# Side-chain replacements in a nanobody against a flatworm oxidoreductase

The target was an NADP-dependent oxidoreductase domain-containing protein from a flatworm (Platyhelminthes). The site lay mostly in loops, with aromatic side chains alongside charged and polar ones.

Target sequence: MMQTSLKLLSGESIPMLGLGTWTAPPGTMKTVIFSALKAGYRHIDAAFLYGNEKDIGEALEESMKKLNIQREDIFITTKCWCTHLRPEYVRKCCQMSLSDLRLPYVDLYLIHWPVAFQHSDVSFPRASNGHDFLLDDVPLLDTWKAMENLVDDGMVRAIGLSNFNRRQIDTIMNGARIKPVNLQIEINANFPNTKLVEYAQASGLTVTAYAPLGSPSAAVWKDVIQGFWPVYLFTVIKPIFSLLPGFVKSRNATTKRRLRSCFAIYCNEI

Starting nanobody (VHH): QVQLQESGGGLVQPGGSLRLSCAASGTEIIMSSMGWYRQAPGKERELVASISTQGDTKYAESVEGRFTISRDNVKNTLYLQMNSLKPEDTAMYYCRDEMLGSWGQGTQVTVSS

Here is the predicted structure of the unmutated complex.
């Protein structure tokens, strides 16, 4: 393991290996968080949408005490959901996440998707026809300005983007007072996303891959659930990703081999 | 409870077209990469097409240029447009949520003269 973290534009370091928390089975969060921290994970990726931040907060508090790990030793990411992209709701979403996580701040706060829904207690609000989303017309830069205010207030250390395309990244970069530091997108052997990764890195963003192992078989899931929960295990990608020749070679490996190969590629091992 | 419901299969002559749909409930596909798989009698289930959360697509070599995968995240529905159908395309077609590992029940496609 040659390098374990990258420097963000904001000056903080982001651990390259992180634990995703989407779809954690009920009642497993304490075991998953404790096992990950004991194994050396120092980056936890959460989101308002996942509906499990209370469980994560309880698990973090308990595990950090048991393992004598300080808040500053762990990098926490969470995300602002589509129903809270109107500027007047961005702070509310962040406050709810901080309260549930039992944290005074998070290290990285992302816009989860560049799609606004009408504000709602329901995460996917639909019209009375049961089909159409209740969309909202919120300029991305208006949401970003509210994100910047969270940095000013010390609620978050850095801010970034998830699921943005090149044009949407440009919109933010051209109007930002505080630049985004990170882009989180799906990257795996099936969808390497090389062009967008290169563009984001050239713009100064670190890139976080979600679902780097793709969709493993059911048998592989049984092994994973026992000690880790990596449906969306992710890795911050080293700059100049296209110079890592081993990425393609690991597509057909078993989960353990695929994880090792993906980690080696993303951590710049040769 | 996640449910994936395929529809649009049927009997068609060679060279014909079909459009498969997969309606999701209990999950929102905007969060997931999605795939279409098929299984002919006596054969293993194989990937036909997949679409990432960002909209990038990947196709099996045997169907590339003839099939088109698409998604409508608002309607929570995955599609497979199948053109220039051949007898070897005859199979049970399954929708899959790649992130959750959930499968649909399948819809039969039969291509025969």
């Amino acid at each position: 393991m040659m390098q374990t973290s990258l420097k963000l534009l904001s000056g903080e370091s982001i651990p390259m290996l992180g634990l995703g928390t989407w779809t954690a089975p009920p009642g497993t969060m304490k075991t998953v968080i404790f096992s990950a921290l004991k194994a050396g994970y120092r980056h936890i990726d959460a989101a308002f949408l996942y509906g499990n931040e209370k469980d994560i907060g309880e698990a973090l508090e308990e595990s950090m005490k048991k393992l004598n790990i300080q808040r500053e030793d762990i990098f926490i990411t969470t995300k602002c959901w589509c129903t809270h992209l109107r500027p007047e709701y961005v702070r509310k979403c962040c406050q709810m996440s901080l309260s549930d996580l039992r944290l005074p701040y998070v290290d990285l706060y992302l816009i989860h998707w560049p799609v606004a829904f009408q504000h709602s207690d329901v995460s996917f609000p639909r019209a009375s026809n049961g089909h159409d989303f209740l969309l909202d017309d919120v300029p991305l830069l208006d949401t970003w300005k509210a994100m910047e205010n969270l940095v000013d207030d010390g609620m978050v250390r850095a801010i970034g983007l998830s699921n943005f395309n090149r044009r949407q990244i440009d919109t933010i970069m051209n109007g930002a007072r505080i630049k985004p530091v990170n882009l989180q997108i799906e990257i795996n052997a099936n969808f390497p996303n090389t062009k967008l990764v290169e563009y984001a890195q050239a713009s100064g963003l670190t890139v976080t891959a979600y679902a780097p192992l793709g969709s493993p078989s059911a048998a592989v899931w049984k092994d994973v659930i026992q000690g880790f929960w990596p449906v969306y295990l992710f890795t911050v990608i080293k700059p100049i990703f296209s110079l890592l020749p081993g990425f393609v070679k690991s597509r057909n490996a078993t989960t353990k081999r695929r994880l090792r190969s993906c980690f080696a590629i993303y951590c710049n091992e040769i | 409870q996640v449910q994936l419901q395929e529809s649009g299969g049927g009997l068609v002559q060679p060279g014909g077209s079909l459009r498969l749909s997969c309606a999701a409930s209990g999950t929102e596909i905007i969060m997931s990469s999605m795939g279409w798989y098929r299984q002919a009698p006596g054969k293993e289930r194989e990937l036909v097409a997949s679409i990432s959360t960002q909209g990038d697509t990947k196709y099996a070599e045997s169907v590339e240029g003839r099939f088109t995968i698409s998604r409508d995240n608002v309607k929570n529905t995955l599609y497979l447009q199948m053109n220039s159908l051949k007898p070897e395309d005859t199979a049970m077609y399954y929708c899959r949520d790649e992130m959750l590992g959930s499968w649909g029940q399948g819809t039969q496609v039969t291509v025969s003269s």

Nothing was assayed: all structures and effects on binding were computed predictions. Residues are numbered sequentially along each chain, not by an antibody scheme.

Initially, the binder's CDR1 lay against target W22, W81, W113 and F124 and reached E186. CDR2 met target E186, Y210 and F191, while CDR3 touched W22, Y210 and S215. Each variant was built on the current lead, the best design up to that point, and compared with it.

## S33F

When S33F was introduced, the predicted complex was far weaker. The binder's S33, in CDR1, had formed a hydrogen bond with target E186, whereas the variant could not be placed reliably on the target. Phenylalanine has no hydroxyl to offer a carboxylate, and its ring may also have been too large. The starting design remained the current lead.

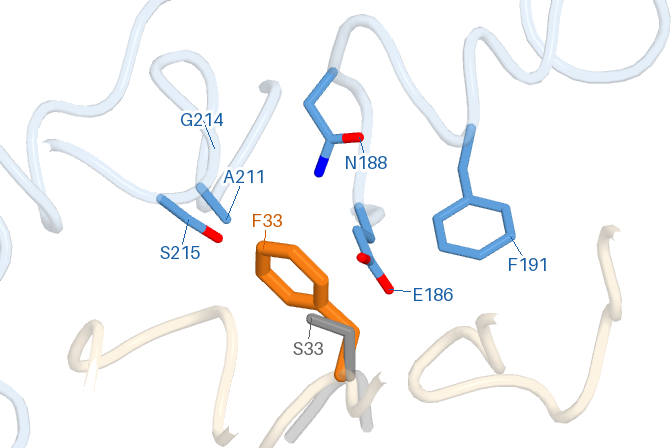
Binder S33F near target E186, N188 and F191, with the old side chain gray, the new one orange and target residues blue. Only one of the repeated predictions is pictured each time, with dashes for its possible hydrogen bonds; some don't hold up in repeat predictions, and the text doesn't count them.

## S33D

A different replacement at this CDR1 position, S33D, was predicted to weaken binding greatly and was discarded. Again no dependable pose emerged. Aspartate is small and polar, but it would put a negative charge where serine had bonded to target E186, so repulsion was a plausible cause.

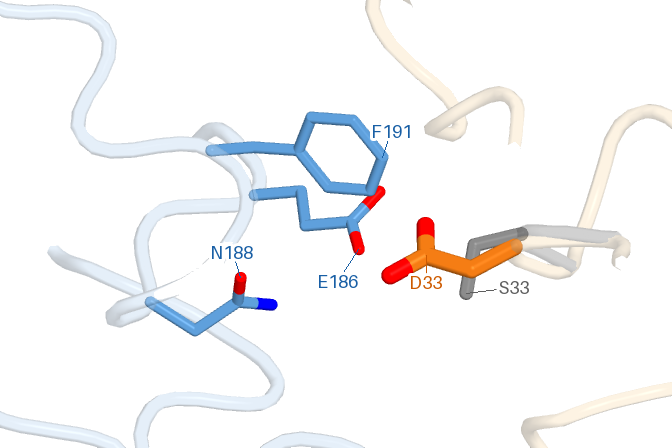
Binder S33D, laid onto the earlier design's pose, near target E186, N188 and F191.

## M31I

The predicted effect of M31I on binding was an improvement, and this variant became the current lead. In CDR1, methionine had rested against target W22, L49 and W81. Isoleucine kept W22 and exchanged the others for W113 and F124. Its compact, branched side chain may have fitted this aromatic cluster better than the long, flexible methionine.

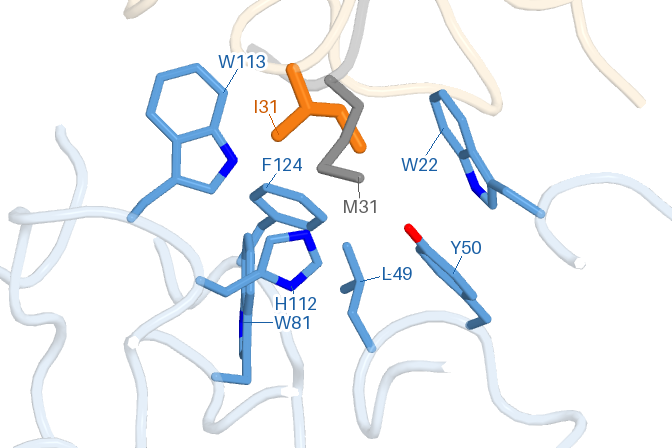
Binder M31I among target W22, L49, W81, W113 and F124.

## S33I

With S33I, the modelled complex was much weaker than that of the current lead, which was retained. The binder's isoleucine still touched target E186, but the hydrogen bond was gone, leaving hydrocarbon against a carboxylate. Together with phenylalanine and aspartate, this suggested that position 33 needed a small, uncharged hydrogen-bond donor.

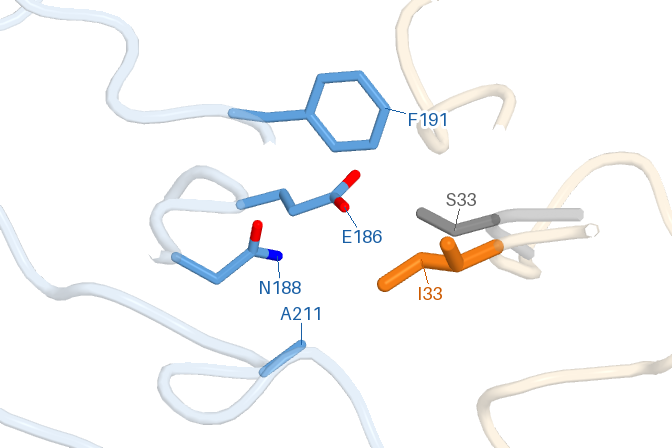
Binder S33I beside target E186, N188, F191 and A211.

## D56L

In the binder's CDR2, D56L strengthened predicted binding and was carried forward with M31I. Aspartate had lain against target F191; leucine contacted both F191 and N193. A nonpolar side chain probably suited the phenyl ring better than a charge that is costly to shield from water. Elsewhere, binder Q54 gained hydrogen bonds to target N193 and the F164 backbone, and binder I31 reached target W81.

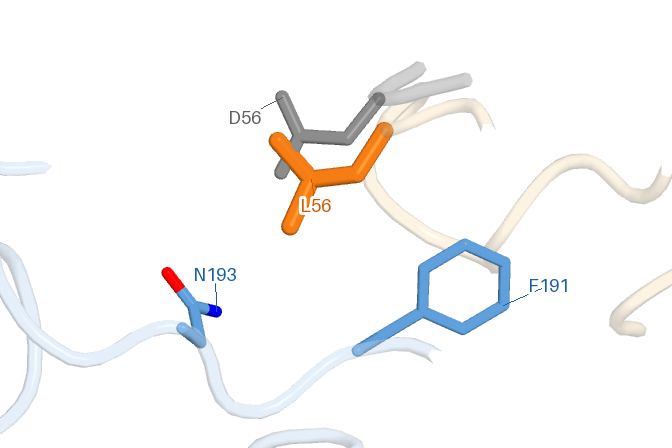
Binder D56L next to target F191 and N193.

## E28D/L56Q/E98Y

Judged against the current lead, E28D/L56Q/E98Y caused a large reduction in predicted binding, and none of these replacements was kept. In CDR1, D28 preserved the salt bridge to target R126 and the contact with F124, and added F133. In CDR2, Q56 still met target F191 and N193 and bonded to the N193 backbone. In CDR3, Y98 lay against target S215, as glutamate had.

Other contacts shifted: binder I30 moved from target F124 to W113, binder T53 lost its packing against target Y210, and binder N73 lost a backbone hydrogen bond to target R126, although the framework gained contacts nearby. These changes did not clearly explain so large a loss, and no single replacement could be blamed.

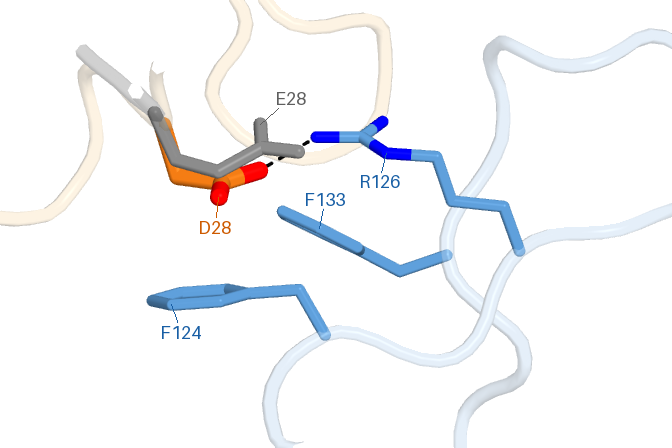
Binder E28D with target F124, R126 and F133.

## T53F

When T53F was introduced, the complex was predicted to be far weaker, and the current lead stood. The binder's T53, in CDR2, had nestled against target W113 and Y210, bonding to E186 and Y210, with its backbone also engaging E186. The variant had no credible pose. Aromatic neighbors apparently could not make up for the added bulk and missing hydroxyl.

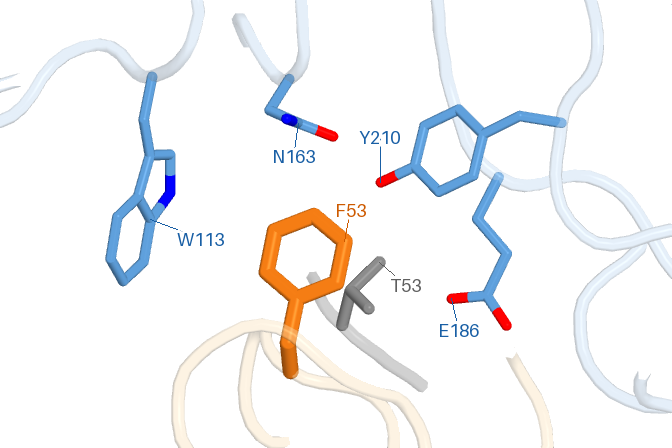
Binder T53F amid target W113, N163, E186 and Y210.

## T53Q

The polar CDR2 replacement T53Q also sharply weakened computed binding and was set aside. Glutamine kept the packing against target W113 and Y210 and the hydrogen bond to Y210, but bonding to E186 vanished, as did the bond from binder N73 to target R126. Polarity alone seemed insufficient: engaging E186 probably required a short side chain.

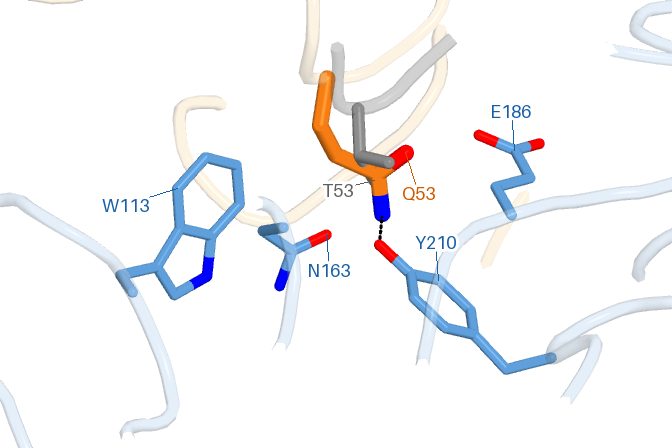
Binder T53Q amid target W113, N163, E186 and Y210.

## I30Y

The effect of I30Y on modelled binding was a large reduction, leaving the current lead unchanged. The binder's I30, in CDR1, had leaned on target F124, but with tyrosine the complex could not be modelled with confidence. A rigid ring with a polar tip may have been hard to accommodate in this hydrophobic patch.

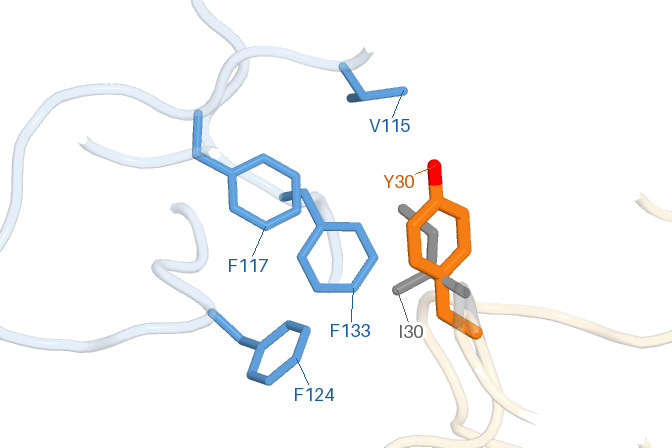
Binder I30Y near target V115, F117, F124 and F133.

## I30M/I51T/T53S

With I30M/I51T/T53S, the predicted complex was tighter, and all three replacements joined the current lead. In CDR1, M30 exchanged target F124 for W113 and F117, perhaps because a flexible chain could adapt to the rings. In CDR2, T51 only grazed target F191, like the isoleucine before it. S53 stopped packing against target Y210 but kept the W113 contact and the hydrogen bonds to E186 and Y210, consistent with a need for a short, hydroxyl-bearing residue. Binder Q54 lost its bond to target N193. The gain belonged to the combination, since no replacement was tested alone.

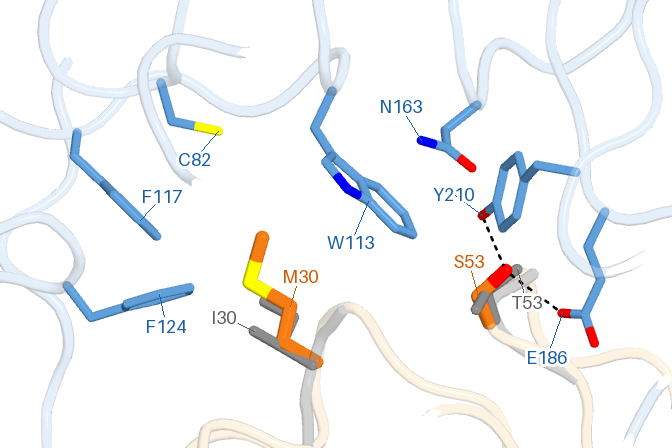
Binder T53S and I30M with target W113, F117, F124, E186 and Y210.

## S52R

The binder's CDR2 replacement S52R was predicted to weaken binding severely and was not adopted. Serine had simply touched target F191; arginine kept that contact and formed a salt bridge with E186. The attractive charge pair evidently did not compensate, possibly because the long side chain crowded a carboxylate already engaged by binder S33 and S53.

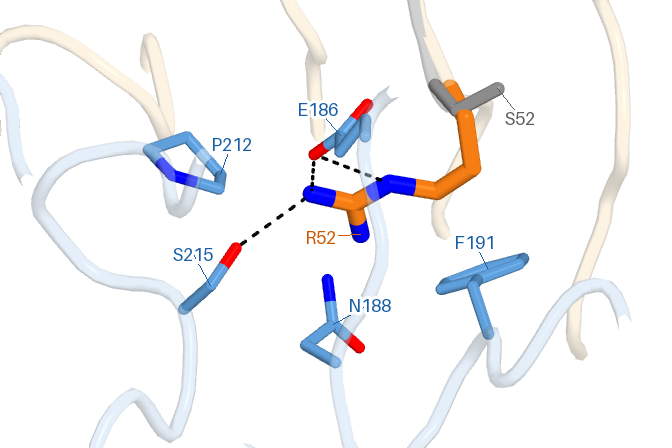
Binder S52R near target E186, N188, F191 and S215.

## I31T/S32E/S52R

Relative to the current lead, I31T/S32E/S52R greatly reduced predicted binding and was dropped. No reliable pose was found. In CDR1, threonine put a hydroxyl where isoleucine had met target W22, W81, W113 and F124, while glutamate added charge at a position with no consistent target contact. S52R had already been damaging alone, so the result said little about the other two replacements.

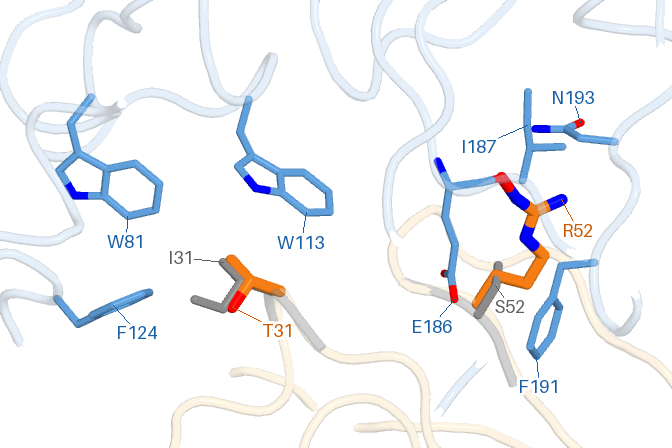
Binder I31T and S52R with target W81, W113, F124, E186 and F191.

## S52T

When S52T was introduced, the modelled complex was weaker, though the loss was smaller than with arginine, and serine was retained. Threonine touched target E186 as well as F191, but neighboring binder S53 lost its hydrogen bonds to E186. Binder M30 also shifted from target W113 to F124, and binder K58 gained contact with target F191. Even an extra methyl group seemed enough to disturb the arrangement around E186.

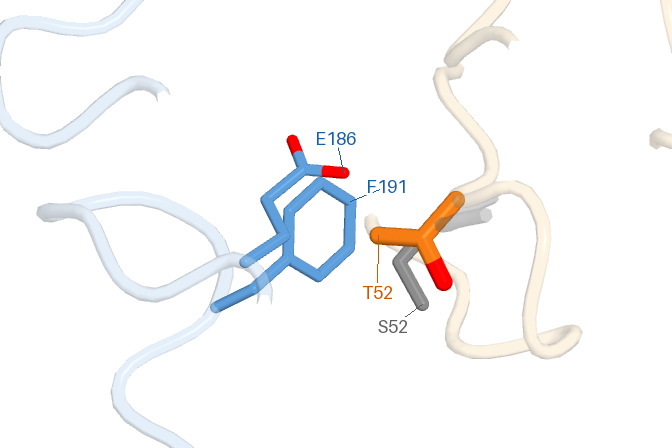
Binder S52T beside target E186 and F191.

## E98D

In the binder's CDR3, E98D left predicted binding essentially as it was, so the current lead was kept. Glutamate had only brushed target G214 and S215, while aspartate formed a backbone-to-backbone hydrogen bond with S215. That bond did not involve the side chain, whose length appeared to matter little.

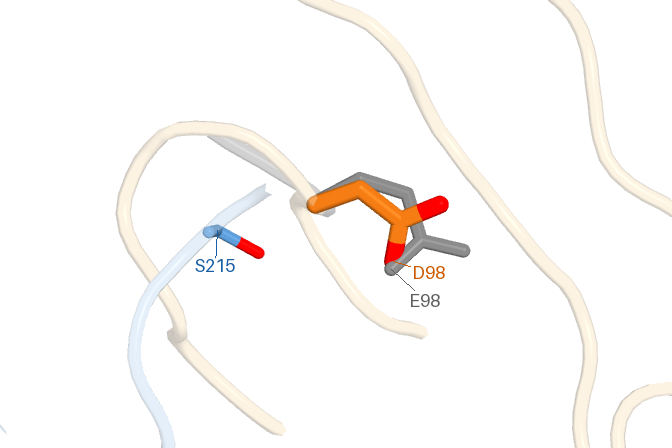
Binder E98D next to target S215.

## I31V

The computed effect of I31V on binding was about neutral, and isoleucine stayed. In CDR1, valine reached the same target residues: W22, W81, W113 and F124. Either branched, nonpolar side chain apparently suited the cluster.

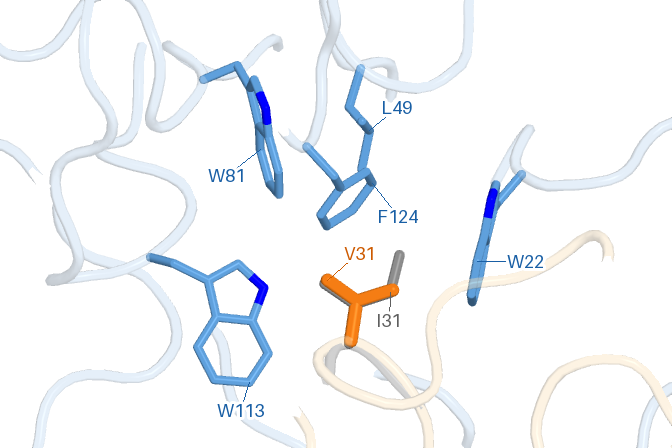
Binder I31V among target W22, L49, W81, W113 and F124.

## The resulting design

The best design overall carried I30M/M31I/I51T/T53S/D56L. It was predicted to bind far better than the starting nanobody, and its interface was modelled with confidence.

Final sequence: QVQLQESGGGLVQPGGSLRLSCAASGTEIMISSMGWYRQAPGKERELVASTSSQGLTKYAESVEGRFTISRDNVKNTLYLQMNSLKPEDTAMYYCRDEMLGSWGQGTQVTVSS

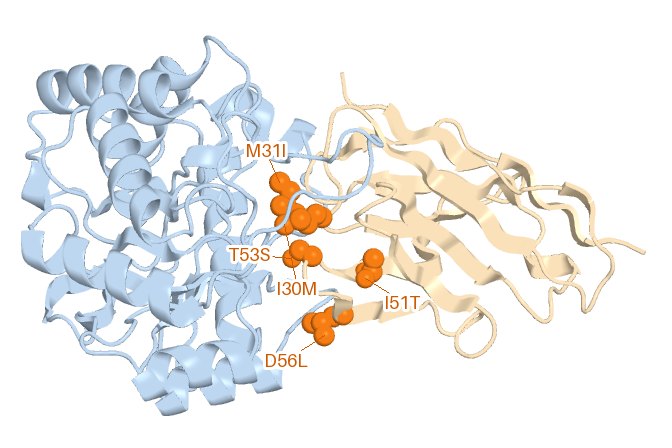
The whole final complex, with the target pale blue, the binder pale orange and side chains that differ from the start as orange spheres.

## What the target wants from a binder

Around target E186 and Y210, the predictions favored small hydroxyl-bearing residues: serine at binder positions 33 and 52, and serine or threonine at 53. They argued against extra bulk at all three, a negative charge at 33, and arginine at 52 despite its salt bridge.

Against the target's aromatic surfaces, the predictions favored nonpolar, nonaromatic side chains. Isoleucine or valine suited binder position 31, amid target W22, W81, W113 and F124, and leucine suited 56, against target F191. Position 30 accommodated isoleucine or methionine, whereas tyrosine was disfavored.

The final model also retained the salt bridge from binder E28 to target R126, hydrogen bonds from binder Q54, K58 and R96, and packing of binder M99 and L100 against target W22, although none was tested individually. Binder position 98 accepted either acidic residue. Overall, the predictions favored covering the aromatic patches with aliphatic side chains while leaving the hydrogen bonds to target E186 undisturbed.